The starting design is a nanobody, a single antibody domain that usually meets its target through three loops, CDR1, CDR2 and CDR3. The target is a Rap1a immunity protein domain-containing protein from Nitrosococcus. Residues are numbered sequentially along each chain.

Target sequence: MANHKFKTLTLGLWLYLLLPQIAWSDFQNGNQLLKNCTAKNDIQAKAYCIGYVAAIADVLGVGDREIGGWYACLPSHATQGDVVEIAVNWLKKHPSVRGEGASDIAAHALAKAFPCTPTP

Starting nanobody sequence: QVQLVESGGGLVQTGDSLRLSCAASGRTSSIIAMGWFRQAPGKERELVAAIEWKVGDTYYADFAKGRFTISRDNAKNMLYLRMSSLKPEDTAVYYCAAKERYRNIGPPEEYDYWGQGTQVTVSS

The two are predicted to dock like this:
Amino acid sequence: MANHKFKTLTLGLWLYLLLPQIAWSDFQNGNQLLKNCTAKNDIQAKAYCIGYVAAIADVLGVGDREIGGWYACLPSHATQGDVVEIAVNWLKKHPSVRGEGASDIAAHALAKAFPCTPTP
Amino acid sequence: QVQLVESGGGLVQTGDSLRLSCAASGRTSSIIAMGWFRQAPGKERELVAAIEWKVGDTYYADFAKGRFTISRDNAKNMLYLRMSSLKPEDTAVYYCAAKERYRNIGPPEEYDYWGQGTQVTVSS
């Protein structure tokens, strides 16, 4: 009785350890971001796009912060339109990454457009 | 947290080709880019080639352009360096490296994980 109960508990623990760990995923992926950013006649989708990308750019704009491992050095005159265009062009160029989280994709795009110099 | 193991080094003759391999294991999902570095005796470690892990964009040192090819297999977590037209000045220990943060692709101090190195010797 106790031996069978102990074996059953041990098997349940091993099965739990074999399951993949659930990690946080973004509220949207690259497909959803591209759809919102390129929406025609949908002011709410475009506003969501602009706000999302601008927030990513704001975090990166300090230069000592990263998103998904990406750093960017945005020029002080960069506009919301500039950063949205960069993100959209990157998504169009790289359809294979559109399933990834939108924050990492936008950060990657901005890092490529506005690379930082090495810190001494 | 990430382990890198190089293989494929050895002694070859001038003009030969050689393929280096690097197996990545551990928590590899955080890797943004990988690269090959080399260090000859008395010299500083220098970039040979690097590759962005997801999109596959490649970067080469000037001495490597046209002779060396970096590639990766995301499914197997493998990084490769195909070296052709080898010269005695290519003699060095070759290191596999990986990074989780991207400011610049080239500087070795930007890389978080390193393999033990594999010796490549090119004889006259």

How does this nanobody sit on its target? The prediction can't settle on an arrangement, so no contact can be named with confidence. Structures and outcomes here are all computed; nothing has been tested at the bench. Each variant below is compared with the parent sequence, meaning the best design so far, which at first is the starting one.

### Variant 1: E52Y/R103Y

Q: One mutation swaps the acidic Glu52 in CDR2 for Tyr, and the other swaps the basic Arg103 in CDR3 for Tyr. Neither old residue has a reliable contact. Does E52Y/R103Y compromise binding relative to the parent sequence?

A: Yes, predicted binding gets worse, and the parent sequence stays as it was. The new tyrosines have no dependable placement either, so the contacts can't explain the drop or divide the blame between the two mutations.

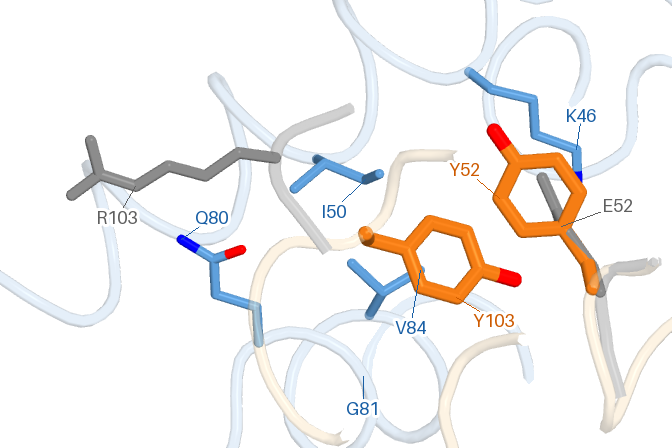
Close-up of E52Y/R103Y, old side chains gray and new ones orange, with the target's Lys46, Ile50, Gln80, Gly81 and Val84 in blue. Each close-up shows one of several predicted models, with close polar atoms joined by dashes; the text follows the consensus of the predictions, so the two can differ.

### Variant 2: R101W

Q: Arg101 sits in CDR3, again with no reliable contact. The mutation replaces its long, charged side chain with a bulky aromatic one. In which direction does R101W shift predicted affinity for the target?

A: Neither; predicted affinity is about the same, so the mutation isn't carried forward. Trp101 has no trustworthy position, and there is no structural reason to offer.

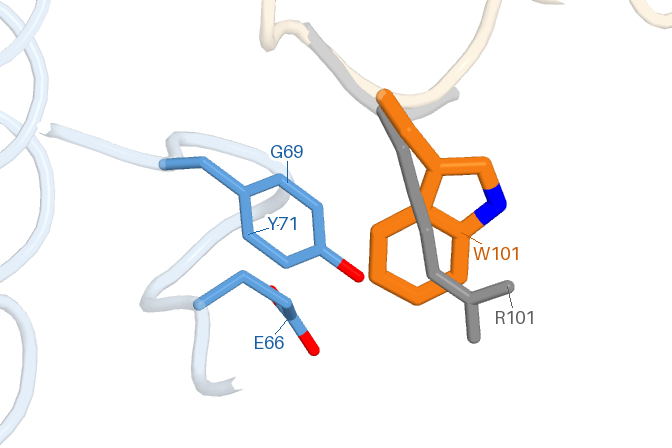
Close-up of R101W near the target's Glu66, Gly69 and Tyr71.

### Variant 3: R101E/R103I

Q: Two CDR3 arginines change together: Arg101 becomes the acidic Glu, and Arg103 becomes the nonpolar Ile. Neither arginine has a contact we can rely on. How would R101E/R103I change the interaction with the target?

A: It is predicted to weaken it, and the parent sequence is kept. Two positive charges disappear and a negative one arrives, which may matter, but without a settled pose that is only a guess. The two effects can't be separated.

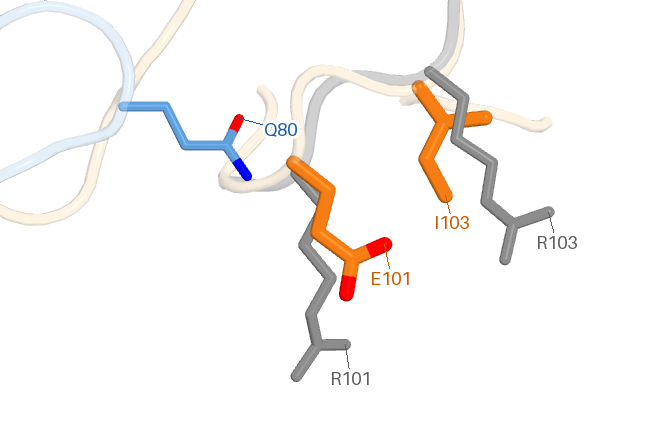
Close-up of R101E/R103I, with the target's Gln80 drawn.

### Variant 4: V55F

Q: Val55 is a small nonpolar residue in CDR2, with no reliable contact so far. The mutation puts a larger aromatic ring in its place. Does V55F compromise binding relative to the parent sequence?

A: No, it is a large predicted improvement, and V55F joins the parent sequence. The complex now settles into a confident pose. Phe55 nestles among the target's Trp70, Trp90, Val97, Glu100, Asp104, Ile105 and His108. The likely reason is that a big aromatic side chain covers this largely nonpolar and aromatic patch better than valine can.

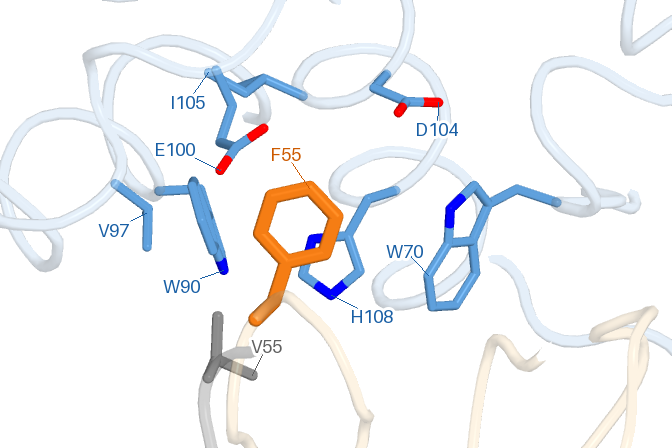
Close-up of V55F among the target's Trp70, Trp90, Val97, Glu100, Asp104, Ile105 and His108.

### Variant 5: I32F

Q: Ile32, in CDR1, rests against the target's Gly69 and Trp70. The mutation exchanges it for a bulkier aromatic residue. In which direction does I32F shift predicted affinity?

A: Downward, and by a lot; the parent sequence keeps Ile32. Phe32 has no dependable contacts. Perhaps the ring is too large for the space that isoleucine fills.

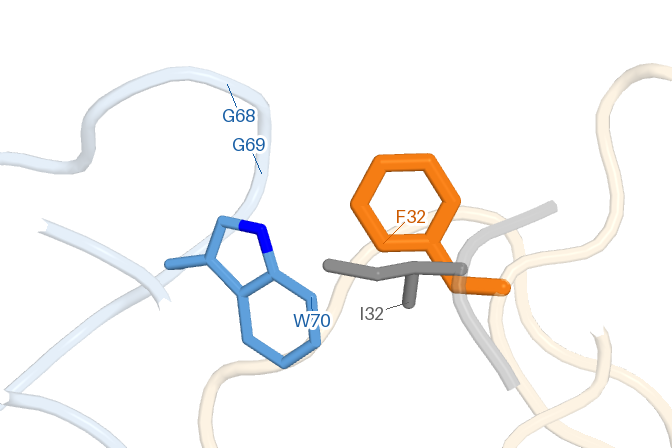
Close-up of I32F beside the target's Gly68, Gly69 and Trp70.

### Variant 6: F55R

Q: Phe55 in CDR2 touches Trp70, Trp90, Val97, Glu100, Asp104, Ile105 and His108 on the target. Two of those are acidic, and the mutation brings in a positive charge. How would F55R change the interaction?

A: It is predicted to weaken it severely, so Phe55 stays. Arg55 finds no reliable place. The nearby acids don't appear to make up for the lost aromatic packing, probably because most of the patch is nonpolar or aromatic.

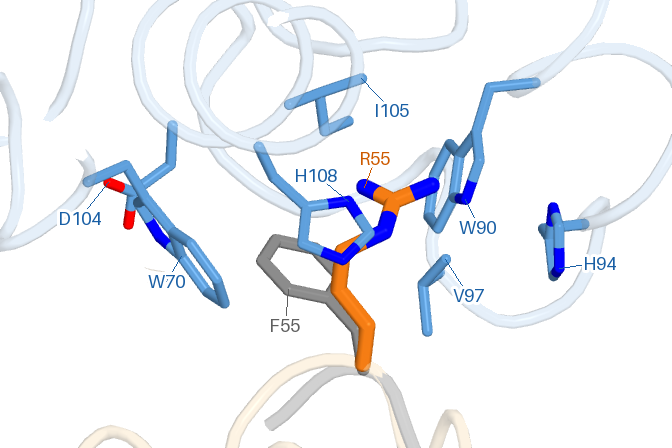
Close-up of F55R, laid onto the parent sequence's pose, with the target's Trp70, Trp90, His94, Val97, Asp104, Ile105 and His108.

### Variant 7: F55G

Q: The same Phe55, with the same seven target neighbors, now loses its side chain altogether. Does F55G compromise binding relative to the parent sequence?

A: Yes, heavily, by prediction, and the parent sequence is unchanged. Gly55 keeps only a faint contact with the target's His94 and Val97. The loss spreads to the binder's neighboring residues: Glu52 no longer touches Trp70, and Lys54 loses its salt bridge with Asp104. Glycine simply has no side chain to fill the space.

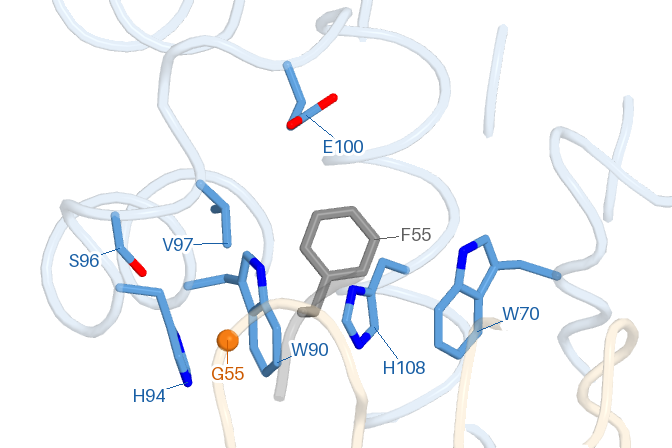
Close-up of F55G, with the target's Trp70, Trp90, His94, Ser96, Val97, Glu100 and His108.

### Variant 8: K54S

Q: Lys54 in CDR2 lies against the target's Glu100 and forms salt bridges with both Glu100 and Asp104. The mutation puts in a short, uncharged serine. In which direction does K54S shift predicted affinity?

A: Sharply downward, and Lys54 is retained. Ser54 has no contact to trust. The likely reason is charge: serine can't form a salt bridge with either acid.

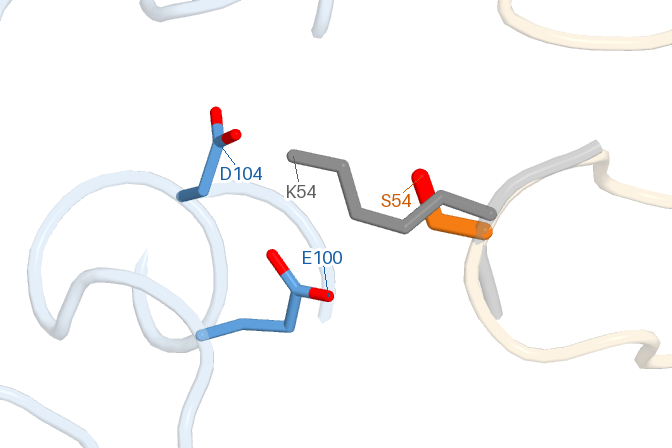
Close-up of K54S, laid onto the parent sequence's pose, with the target's Glu100 and Asp104.

### Variant 9: K54R/F55V

Q: Here Lys54, with its salt bridges to the target's Glu100 and Asp104, becomes another basic residue, Arg. Alongside it, Phe55, with its broad contact across the aromatic patch, becomes Val. How would K54R/F55V change the interaction?

A: It is predicted to weaken it greatly, and neither mutation is kept. Both new residues lack a reliable position. F55V restores the starting design's residue, and V55F alone had brought the large gain, so losing Phe55 may be enough to explain the fall. Whether arginine could replace Lys54 remains open.

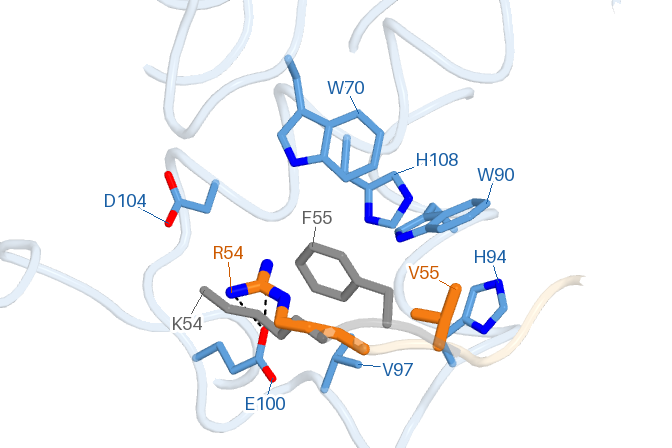
Close-up of K54R/F55V, with the target's Trp70, Trp90, His94, Val97, Glu100, Asp104 and His108.

### Variant 10: Y102F

Q: Tyr102 in CDR3 makes backbone hydrogen bonds with the backbones of the target's Gly69 and Tyr71, while its side chain leans on Trp70 and Ala111. The mutation removes only the hydroxyl group. Does Y102F compromise binding relative to the parent sequence?

A: No, it is predicted to match it, though the parent sequence stays in place. Phe102 keeps the Gly69 hydrogen bond and the Trp70 contact. It loses Tyr71 and Ala111, and the binder's Arg103 no longer touches Cys116. The hydroxyl seems to matter little here.

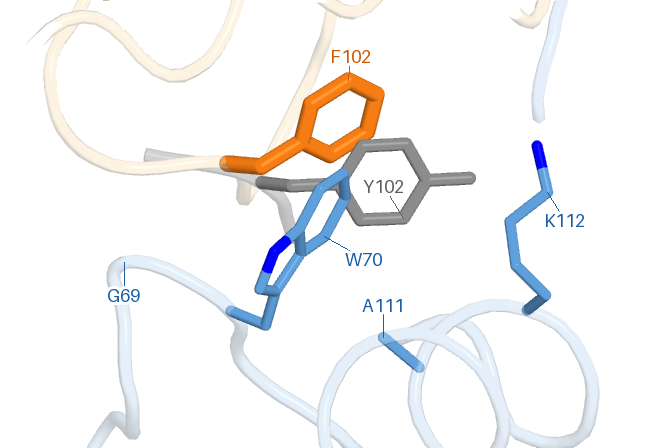
Close-up of Y102F, with the target's Gly69, Trp70, Ala111 and Lys112.

### Variant 11: Y102L

Q: Tyr102 starts with the same contacts: backbone bonds to Gly69 and Tyr71, and side-chain contact with Trp70 and Ala111. This time the whole aromatic ring goes, replaced by leucine. In which direction does Y102L shift predicted affinity?

A: Neither direction; it is about level, and Tyr102 remains for now. Leu102 also keeps Gly69 and Trp70, while Arg103 loses both its backbone bond and its packing with Cys116. An aromatic ring doesn't appear to be required at this position.

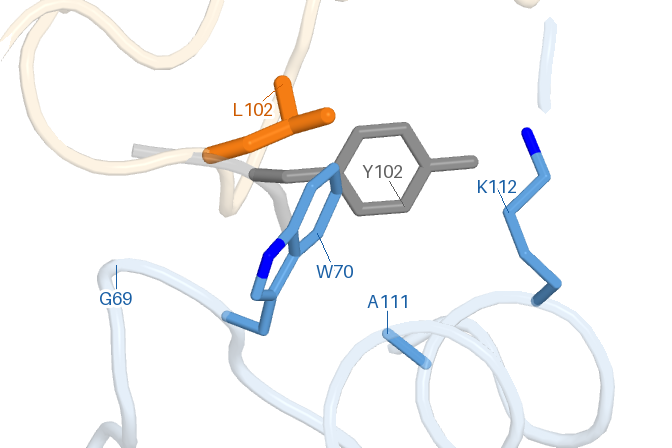
Close-up of Y102L, with the target's Gly69, Trp70, Ala111 and Lys112.

### Variant 12: N104V

Q: The side chain of Asn104, in CDR3, hydrogen-bonds to the backbone of the target's Cys116. The mutation brings in a nonpolar side chain of modest size. How would N104V change the interaction?

A: It is predicted to weaken it badly, so Asn104 stays. Val104 has no dependable contact, and the plain chemical explanation is that its side chain can't hydrogen-bond.

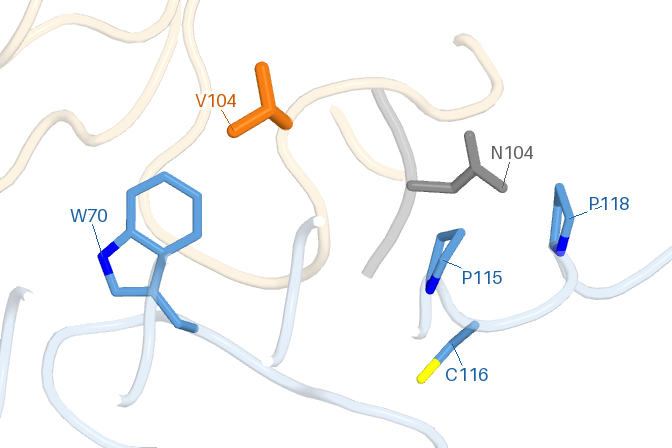
Close-up of N104V, laid onto the parent sequence's pose, with the target's Trp70, Pro115, Cys116 and Pro118.

### Variant 13: F55I

Q: Phe55 still covers Trp70, Trp90, Val97, Glu100, Asp104, Ile105 and His108. The mutation keeps a nonpolar side chain but gives up the ring. Does F55I compromise binding relative to the parent sequence?

A: Yes, by a wide predicted margin, and Phe55 is kept. Ile55 reaches only Trp90, His94 and His108. Glu52 loses Trp70 and His108, and Lys54 loses its salt bridge with Asp104. Being nonpolar is apparently not enough; the size and aromatic character of phenylalanine seem to count.

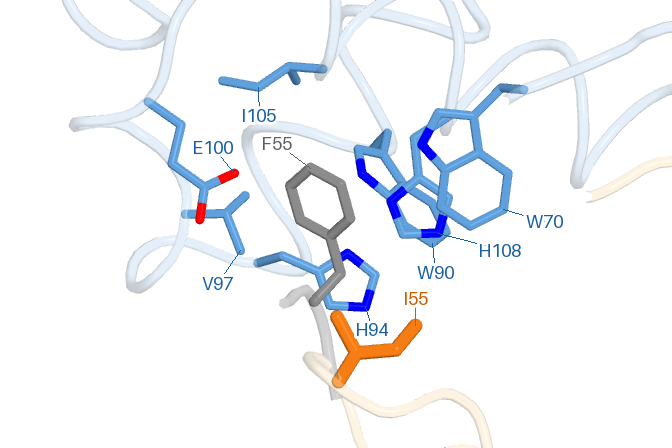
Close-up of F55I, with the target's Trp70, Trp90, His94, Val97, Glu100, Ile105 and His108.

### Variant 14: K99M/Y102S

Q: Lys99 in CDR3 has no steady contact with the target, and it becomes Met. Tyr102, with its backbone bonds to Gly69 and Tyr71 and its contacts with Trp70 and Ala111, becomes the small, polar Ser. In which direction does K99M/Y102S shift predicted affinity?

A: Upward, a clear predicted gain, and both mutations enter the parent sequence. Ser102 keeps the backbone bond to Gly69, and Met99 still has no steady contact. Arg103 gains a side-chain hydrogen bond to the backbone of Gly63 but loses its backbone bond with Cys116. This mixed exchange doesn't clearly explain the gain, and neither mutation can claim it alone.

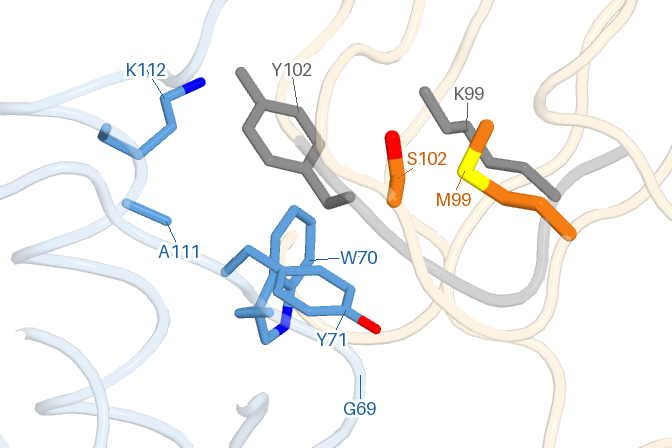
Close-up of K99M/Y102S, with the target's Gly69, Trp70, Tyr71, Ala111 and Lys112.

### Variant 15: E52A

Q: Glu52 in CDR2 touches the target's Trp70 and His108, hydrogen-bonds to His108 and forms a salt bridge with Lys112. The mutation trims it to a methyl group. How would E52A change the interaction?

A: It is predicted to strengthen it, a clear gain, and E52A is carried forward. Ala52 keeps only Trp70, and Tyr59 loses a hydrogen bond to Lys112. In return, the binder's Asp57 gains hydrogen bonds to Trp90 and His94 and packs against Trp90. The smaller side chain may leave Asp57 freer to make these contacts.

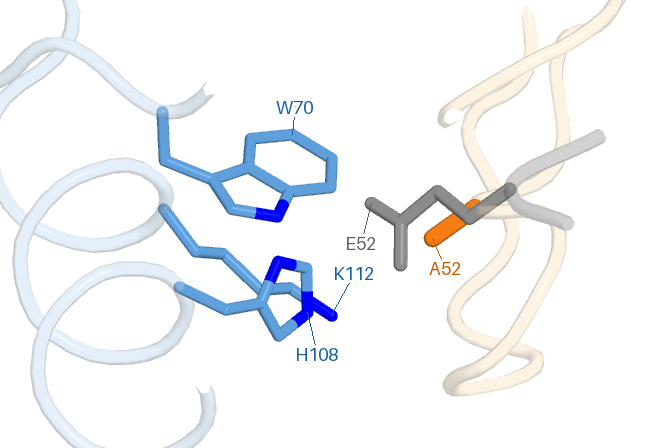
Close-up of E52A, with the target's Trp70, His108 and Lys112.

### The final design

The last variant is the overall best, with a large predicted improvement over the start. It carries E52A, V55F, K99M and Y102S.

Final nanobody sequence: QVQLVESGGGLVQTGDSLRLSCAASGRTSSIIAMGWFRQAPGKERELVAAIAWKFGDTYYADFAKGRFTISRDNAKNMLYLRMSSLKPEDTAVYYCAAMERSRNIGPPEEYDYWGQGTQVTVSS

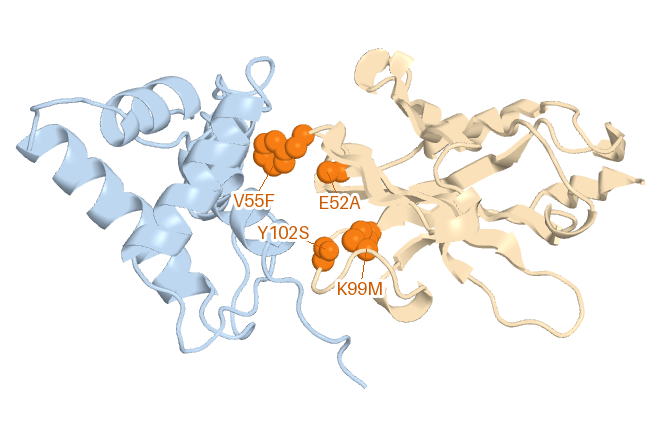
The whole final complex, target pale blue and binder pale orange, with the side chains that differ from the start shown as orange spheres.

### What this target wants from a binder

The predictions favor a CDR2 centered on Phe55, set against a patch that includes Trp90, Val97, Ile105 and His108. Valine, isoleucine, glycine and arginine all fare much worse there, although valine's return came with K54R. Beside it, a positive charge at 54 suits Glu100 and Asp104; lysine is the supported choice, serine is one to avoid, and arginine is unresolved. At 52, small alanine is favored over glutamate, while Asp57 meets Trp90, His94, His108 and Lys112.

In CDR1, Ile32 suits the space by Gly69 and Trp70, and the larger phenylalanine is best avoided. In CDR3, position 104 needs a side chain that can hydrogen-bond to the backbone of Cys116, as asparagine does and valine can't. Position 102 is more forgiving, since its backbone does much of the work; serine looks good there, but only in company with K99M. Arg101 and Arg103 both touch the target in the final pose, yet their replacements were tried only before a confident pose existed, so keeping them is a cautious preference rather than a firm rule.